# Replacements in a minibinder against FLOWERING LOCUS T

The target was Protein FLOWERING LOCUS T from commelinids.

Target sequence: MLRSRDPLIIGRIVGDVVDYFDASARLRVSYGNREITVGSELRPSQVANQPTVRITGRAGSLYTLVMVDPDVPGPSDPSEREYLHWFVTDIPEGGDVGHGTEVVAYEKPQPTAGIHRLAFVVFRQAAREAIYAPGWRSNFITRDMAECYNLGAPVAAAYFNCQRESSCGGRRWQG

Starting binder, the first reference: QKEKLIKQFKKELKKFKDLLKMAKEIVDPKSKNYDPELKPQFKQNIPLLKRRIKRIEKEIKKQ

Predicted complex (target, then binder):
Amino acid sequence: MLRSRDPLIIGRIVGDVVDYFDASARLRVSYGNREITVGSELRPSQVANQPTVRITGRAGSLYTLVMVDPDVPGPSDPSEREYLHWFVTDIPEGGDVGHGTEVVAYEKPQPTAGIHRLAFVVFRQAAREAIYAPGWRSNFITRDMAECYNLGAPVAAAYFNCQRESSCGGRRWQG
Amino acid sequence: QKEKLIKQFKKELKKFKDLLKMAKEIVDPKSKNYDPELKPQFKQNIPLLKRRIKRIEKEIKKQ
Repeated sequence: MLRSRDPLIIGRIVGDVVDYFDASARLRVSYGNREITVGSELRPSQVANQPTVRITGRAGSLYTLVMVDPDVPGPSDPSEREYLHWFVTDIPEGGDVGHGTEVVAYEKPQPTAGIHRLAFVVFRQAAREAIYAPGWRSNFITRDMAECYNLGAPVAAAYFNCQRESSCGGRRWQG
Repeated sequence: QKEKLIKQFKKELKKFKDLLKMAKEIVDPKSKNYDPELKPQFKQNIPLLKRRIKRIEKEIKKQ
């Protein structure tokens, strides 16, 4: 009953990206001065630059963050699920994501069809480890990454919705 | 529809199989493509590539 009201379950981040988990850390994601509300909509122009991210949880811990889009190239046929937008490791508890090690650089969302979910998933690391970038962004699978690097279940997640902006990008509208 | 999806999965399968072959060569000291500076990255990539290949093969089999 309580699980059915969880925005992560309603938004199917639980299911499409991760299995059910009991949150044990707090994830705060802010674009500019605006902390995201889980499941809210943000325009591509609002998320063009990487956000500030803070993770509070077990003191002294290090965290791994991934940002993925499970709705690529579009939500009705997500044949390239998931697209890896950002991958940061060794994020200290209570510190900003900028103190971590960026494994895959932030790539702004640019949805072309439909409404895309942009999910942030956080894992607690057992120790500082050398994690190297995969050589691909599309067809990334968060579950496989977590298993192969022994990261366990997620400790926090959030997401926002994003779709192509209504402004015409110029020449396409003129035909 | 299903034909387009299968064709796309087969393209992805070839891509990941080629990447796995390259990764195995890079990490193998007996290979002429061995590269000890790249070995740690490609060694980590091998299990991810193997799992991705299995998932794609499973999706093709469902069709």

Nothing was measured at the bench: every structure and outcome was a computed prediction.

## F16H and R55L

F16H with R55L weakened predicted binding. F16, on the binder's first helix, had rested against target W136 and N139, while R55, on the second, had touched target I141 and formed a salt bridge with D144. The mutant could not be placed reliably. A more polar ring, the missing charge or both may have been responsible.

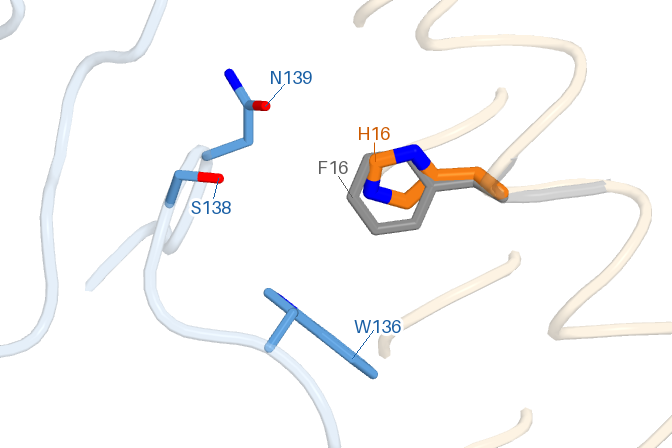
F16H overlaid on the reference pose, with the old side chain gray, the new one orange, and target W136, S138 and N139 blue. Dashes in these pictures mark polar contacts in a single prediction; the text goes by what most predictions agree on, which may be fewer bonds.

## Q44L and R52Y

Q44L and R52Y, both on helix 2, were expected to hurt. Q44 had hydrogen-bonded to the target backbone at A130 and Y132, and R52 had done so at N139. No dependable complex emerged. Leucine's side chain cannot make such bonds, and a rigid tyrosine ring may have fitted poorly.

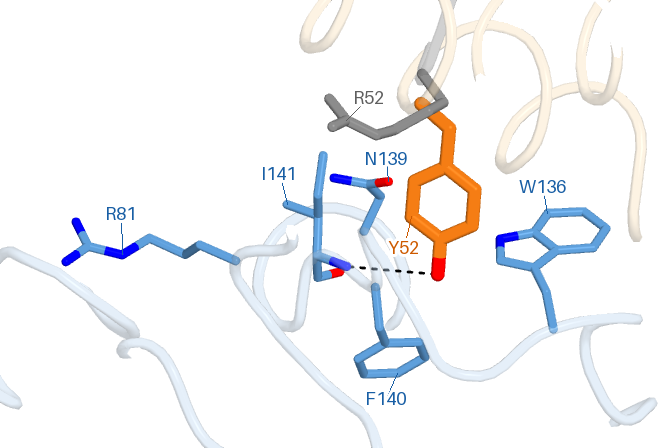
R52Y beside target R81, W136, N139, F140 and I141.

## K15E and L49K

Predicted binding fell with K15E and L49K. K15 on helix 1 had only grazed target S138, whereas L49 on helix 2 had lain against target W136. The mutant's position was uncertain, but a charge beside that tryptophan's ring was a plausible cost, as was the charge reversal at binder position 15.

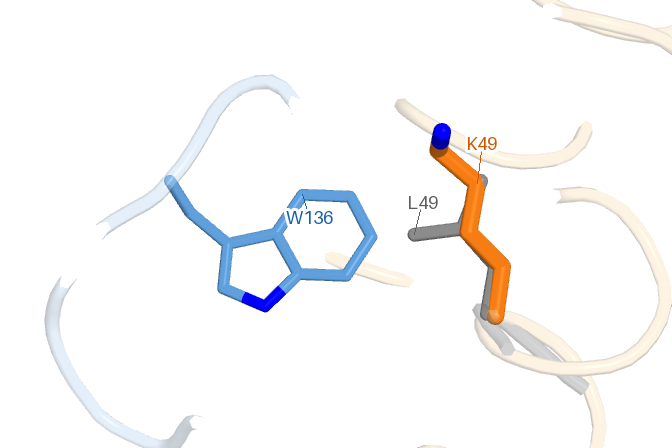
L49K overlaid on the reference pose, next to target W136.

## Q8K and R52S

Q8K with R52S made predicted binding much stronger. On helix 1, Q8 had hydrogen-bonded to target S79; K8 still touched that serine and added a salt bridge to target D77. On helix 2, S52 kept the arginine's hydrogen bond to the target N139 backbone but gave up its contact with I141.

Binder F9 also reached target S79, and binder E12 gained a hydrogen bond to target S138 while approaching the like-charged E80. The new charge pair, reduced bulk at position 52 or both could have explained the gain. This mutant became the reference.

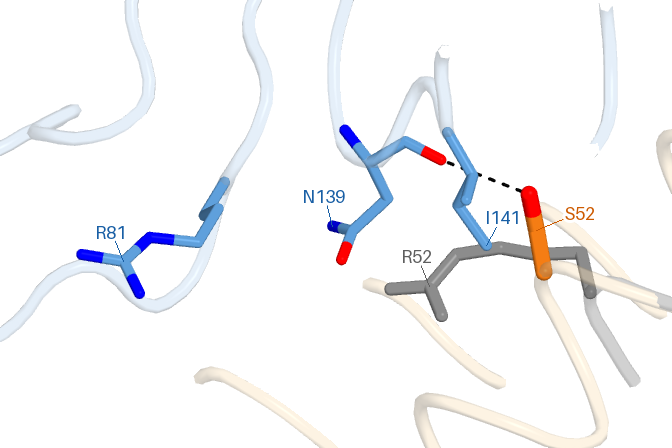
R52S with target R81, N139 and I141.

## E12Y and R55K

With E12Y and R55K, predicted binding was much weaker. E12 on helix 1 had hydrogen-bonded to target S138 and N139, and in this reference R55 lay against target R81 and I141. The mutant had no trustworthy placement. Tyrosine may have been too large for the polar site, while lysine retained a positive charge that could repel target R81.

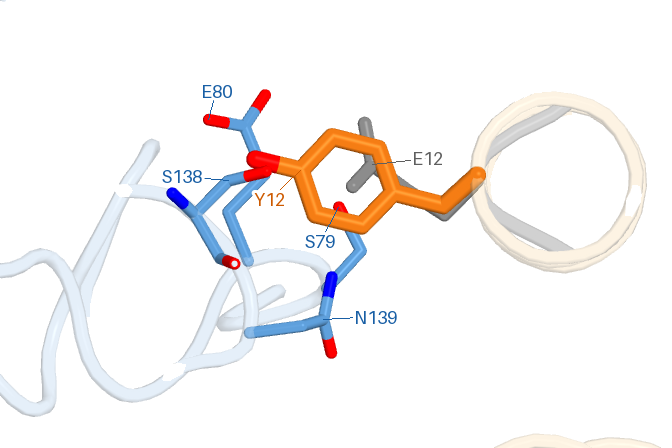
E12Y overlaid on the reference pose, among target S79, E80, S138 and N139.

## K8T and Q41D

The pair K8T and Q41D was expected to hurt badly. K8 had supplied the salt bridge to target D77, and Q41 on helix 2 had leaned on target Y132 while bonding to the A133 backbone. The binding mode was left unresolved. Threonine lacks the charge for the first role, and aspartate may have lacked the reach and hydrogen-bond donor for the second.

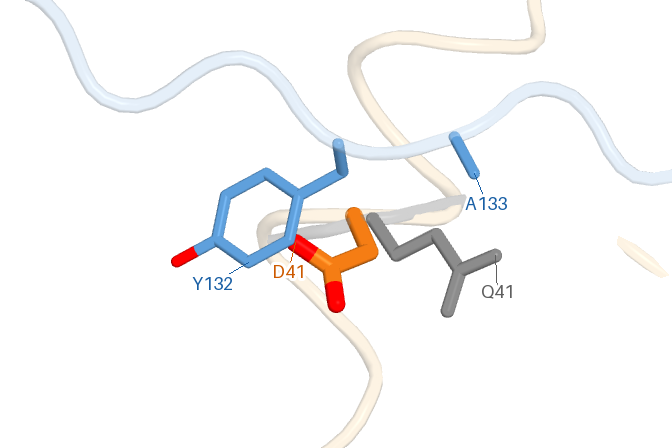
Q41D superimposed on the reference pose, by target Y132 and A133.

## L49F and R51K

Combining L49F and R51K sharply weakened predicted binding. On helix 2, L49 had contacted target W136, and R51 had formed salt bridges with target D144 and E147. Both replacements preserved chemical class, yet no convincing complex formed, which suggested that shape mattered at one or both sites.

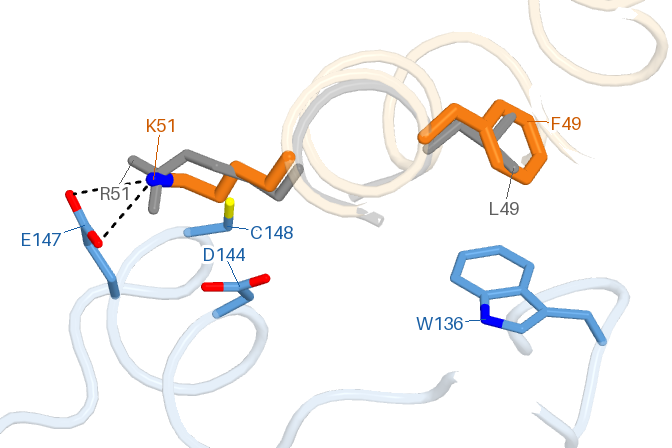
R51K and L49F with target W136, D144, E147 and C148.

## R51H and R55Q

R51H with R55Q brought a large drop in predicted binding. The two arginines sat a helical turn apart, R51 facing target D144 and E147, and R55 facing target R81 and I141. The mutant's contacts could not be assigned. Removing two long, positive side chains near an acidic patch may have outweighed any relief of repulsion from target R81.

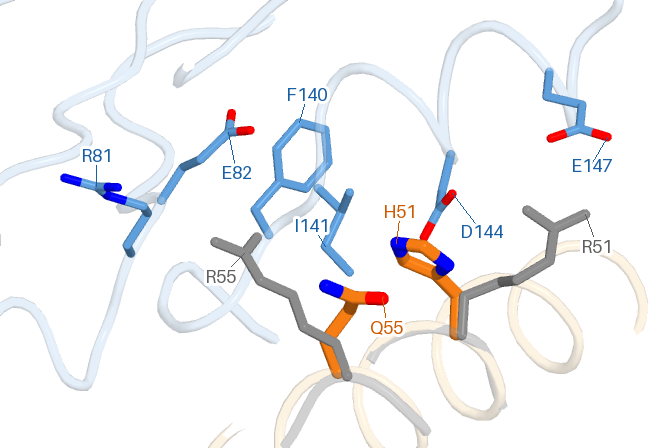
R55Q and R51H overlaid on the reference pose, near target R81, I141, D144 and E147.

## L5P and R55M

Predicted binding was far weaker for L5P with R55M. L5 on helix 1 had touched target S79, and R55 had lain along target R81 and I141. No reliable arrangement was found. Proline could have disturbed the helix, and methionine offered a long side chain without arginine's charge.

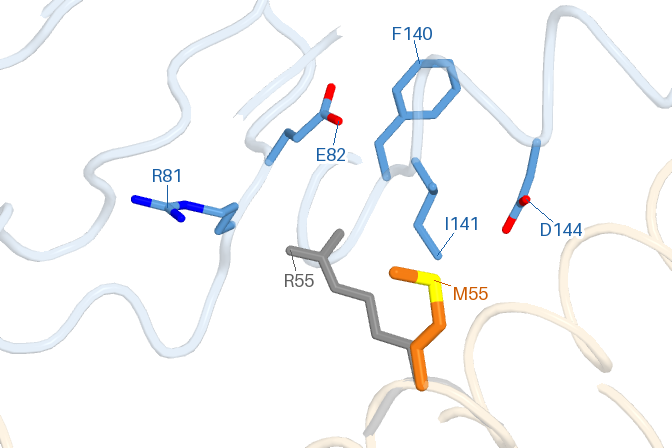
R55M superimposed on the reference pose, near target R81, I141 and D144.

## L5Q and R51Y

Together, L5Q and R51Y were expected to hurt greatly. Q5 exchanged leucine's contact with target S79 for a hydrogen bond to D77, and binder K8 also lost touch with S79. Y51 rested against target D144 and C148 and hydrogen-bonded to E147, replacing arginine's salt bridges. These reasonable-looking contacts did not clearly explain so large a loss.

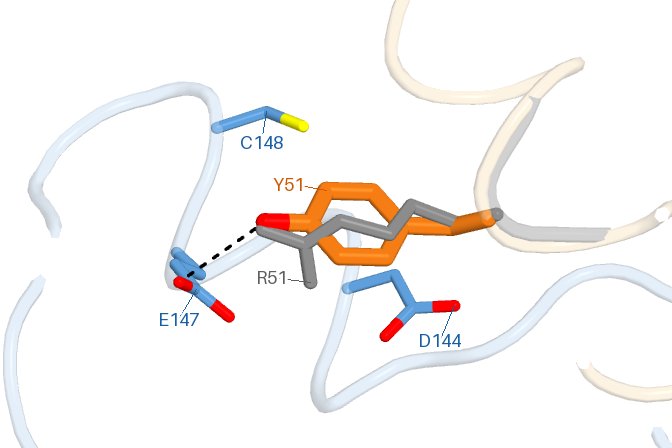
R51Y with target D144, E147 and C148.

## L5F and L49F

L5F plus L49F left predicted binding much weaker. The leucines had contacted target S79 and W136, respectively, and the mutant could not be positioned with confidence. Both mutants carrying L49F had now fared badly, hinting at crowding beside the tryptophan, although that replacement was never tested alone.

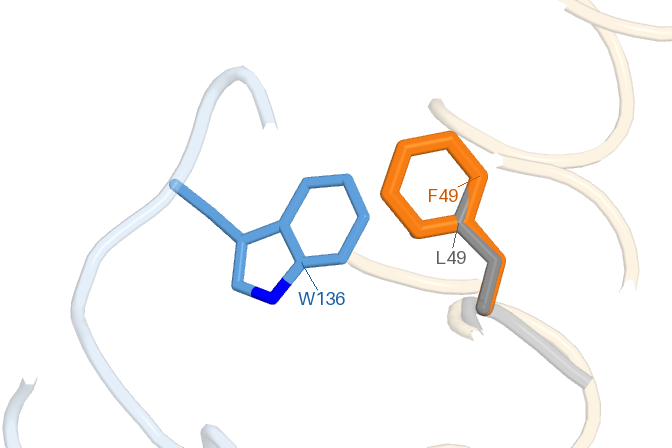
L49F overlaid on the reference pose, beside target W136.

## N45A and R55L

Predicted binding dropped steeply with N45A and R55L. On helix 2, N45 had met target W136, and R55 had met target R81 and I141. Where the mutant sat was unclear. Alanine may have left the tryptophan less covered, and leucine could not offer arginine's reach or polarity.

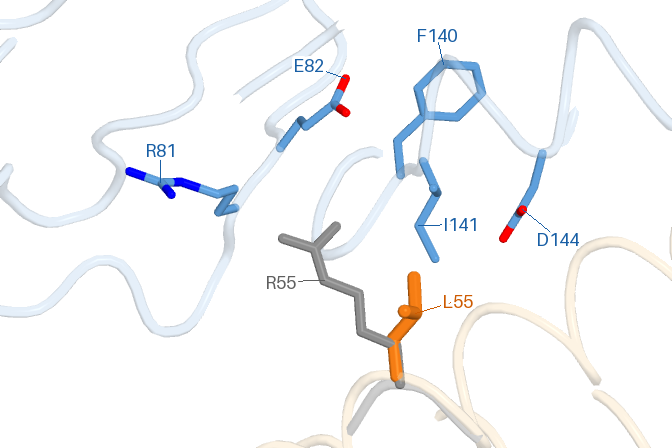
R55L laid onto the reference pose, near target R81, I141 and D144.

## F9Y and E12Q

F9Y and E12Q, both on helix 1, were expected to help. Y9 touched target S79 as phenylalanine had. Q12 preserved the hydrogen bonds to target S138 and N139 and settled against E80 and N139, while binder K8 lost its contact with target S79. Removing a negative charge beside target E80 was a likely benefit, though a contribution from F9Y could not be excluded. Both replacements entered the reference.

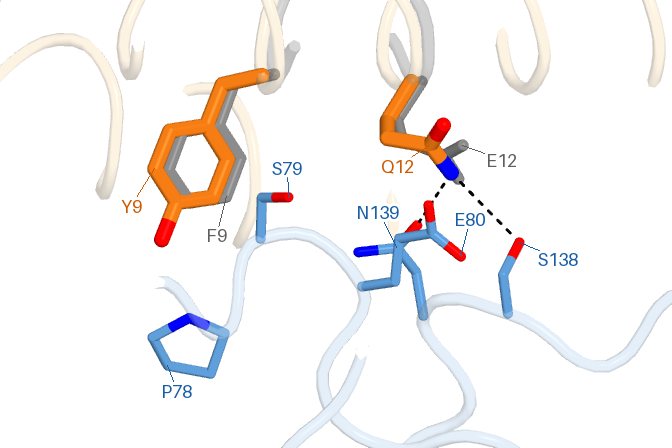
E12Q and F9Y with target P78, S79, E80, S138 and N139.

## P40K and L49Q

The helix 2 replacements P40K and L49Q gave weaker predicted binding. K40 still touched target Y132, and Q49 still touched target W136. Binder L19 and R55 even gained contacts with target W136 and R81, respectively. The contacts alone did not account for the decline; perhaps polar, flexible side chains suited the aromatic rings less well than proline and leucine.

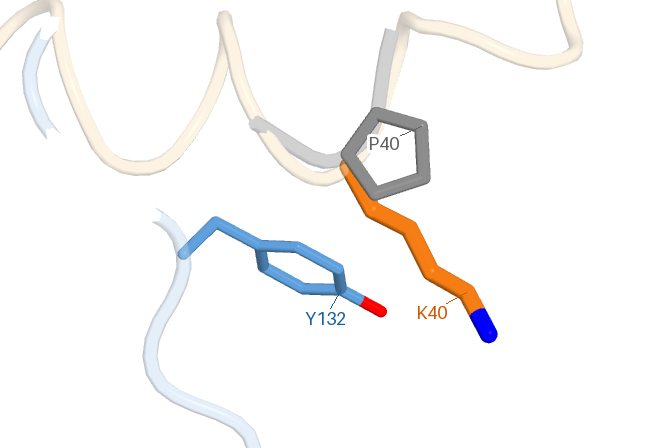
P40K next to target Y132.

## Q44W and R55I

Q44W with R55I greatly reduced predicted binding. Q44 had bonded to the target backbone at A130 and Y132 and lain against Y132 and Y149. In this reference, R55 touched target I141 and formed a salt bridge with D144. The mutant yielded no credible complex, possibly because tryptophan was too bulky or because isoleucine could not pair with the aspartate.

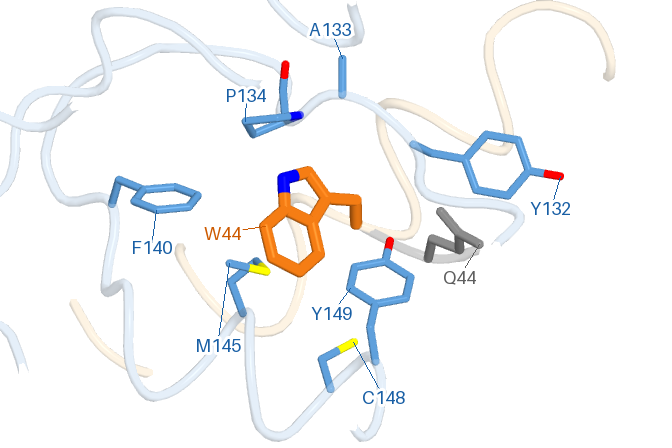
Q44W among target Y132, A133, P134 and Y149.

## K8F and I56M

Much weaker predicted binding followed K8F and I56M. K8 had paired with target D77, and I56 on helix 2 had rested on target N139. The new contacts could not be determined. As with K8T, loss of the salt bridge was a reasonable suspect, but again a second replacement clouded the cause.

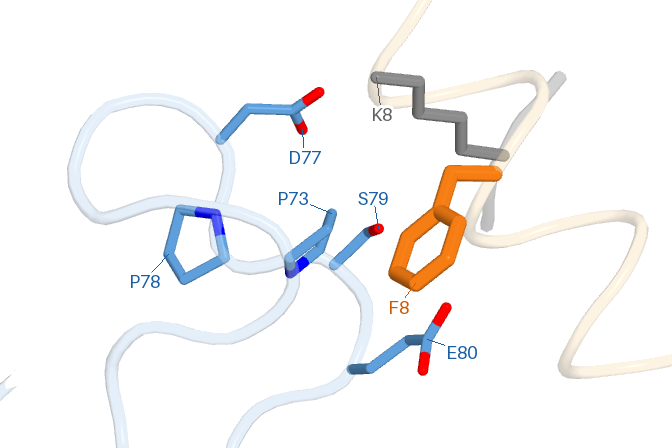
K8F overlaid on the reference pose, near target D77, S79 and E80.

## Q12N and L48M

The mutant carrying Q12N and L48M was predicted to bind more weakly. N12 kept a hydrogen bond to target N139 but lost glutamine's bond to S138 and its packing against E80 and N139. On helix 2, M48 retained leucine's contacts with target W136, M145, C148 and Y149 and added F140. Binder S52 and I56, however, lost their contacts with target N139. A looser fit along that loop may have outweighed the extra hydrophobic contact.

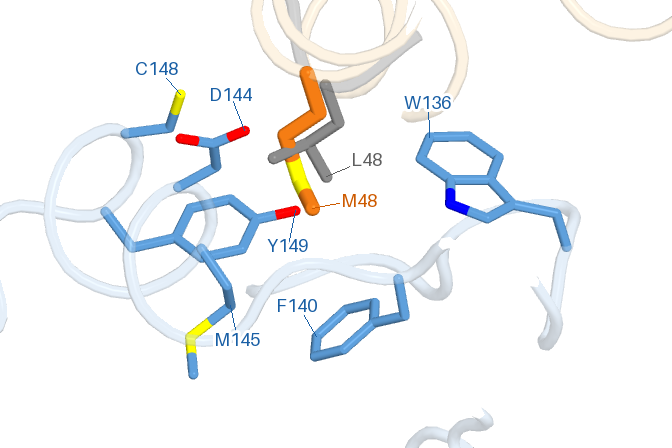
L48M among target W136, F140, M145, C148 and Y149.

## P47K and R51I

Predicted binding was stronger with P47K and R51I, both on helix 2. P47 had only brushed target C148, whereas K47 lay against it and hydrogen-bonded to its backbone. I51 gave up arginine's salt bridges and fitted against target D144, E147 and C148.

Helix 1 contacts shifted too. Binder K15 bonded to the target S138 backbone, and binder F16 and L19 reached target I141 and W136. Binder Y9 left target S79, and Q12 lost its contacts with target E80 and S138. Removing a helical proline or improving the fit around C148 might have helped. Either way, the salt bridges at position 51 were dispensable in this combination, which became the reference.

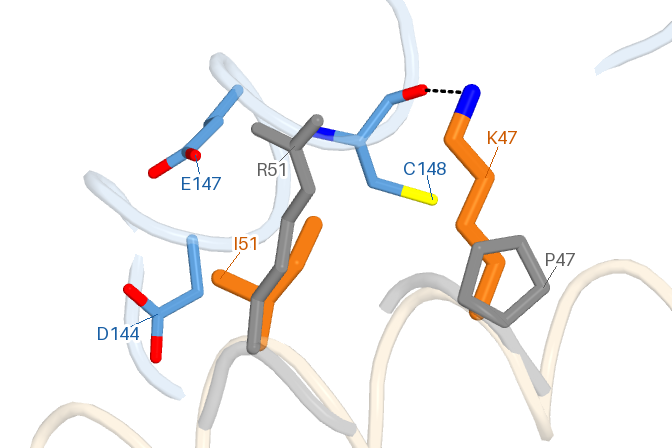
R51I and P47K by target D144, E147 and C148, with the old binder overlaid on the new pose.

## E37H and K62A

E37H with K62A left predicted binding essentially unchanged. Neither binder position 37, in the loop, nor position 62, at the end of helix 2, made a consistent target contact before or after, which fitted the neutral result. The reference was retained.

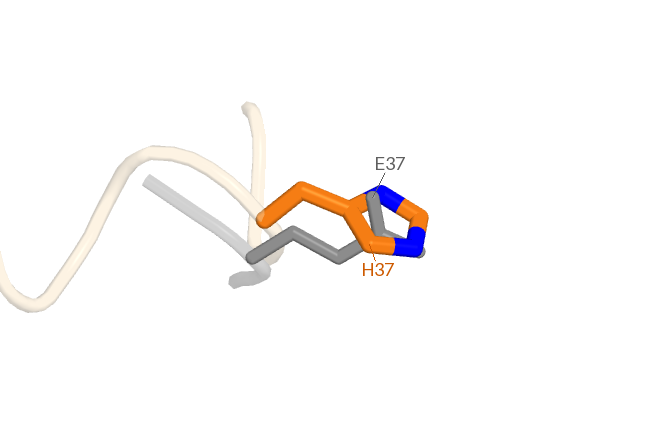
E37H, with no target residue near enough to be drawn.

## The final design and what the predictions favored

The best design carried Q8K, F9Y, E12Q, P47K, R51I and R52S. Its interface was modelled with confidence, and its predicted binding was much stronger than that of the starting binder.

Final sequence: QKEKLIKKYKKQLKKFKDLLKMAKEIVDPKSKNYDPELKPQFKQNIKLLKISIKRIEKEIKKQ

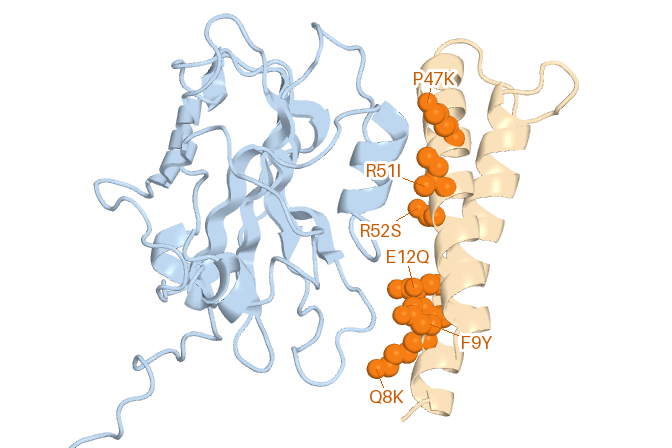
The final complex, with the target pale blue, the binder pale orange and side chains that differ from the start as orange spheres.

The predictions favored a largely hydrophobic center, with binder L19, L48 and L49, joined by N45, around target W136, and binder F16 against target N139 and I141. Next to it, binder P40, Q41 and Q44 covered target Y132, while the amides of binder Q41 and N45 suited the target backbone at A133 and P134.

Around that center, they favored positive side chains at binder positions 8 and 55, with lysine pairing with target D77 and arginine with target D144. Neutral glutamine at binder position 12 suited the region near target E80 and N139, and lysines at 15 and 47 reached the target backbone at S138 and C148. Isoleucine fitted at binder position 51 alongside K47, as did a small polar serine at 52, which ended up bonded to target D144.

The predictions disfavored mutants that replaced binder K8, Q44 or R55, put a polar or aromatic residue at 49, or placed lysine, histidine or tyrosine at 51. Mutants altering binder L5 also fared badly, though it was not among the final contacts. Because every replacement came paired with another, these preferences remained inferences about individual positions.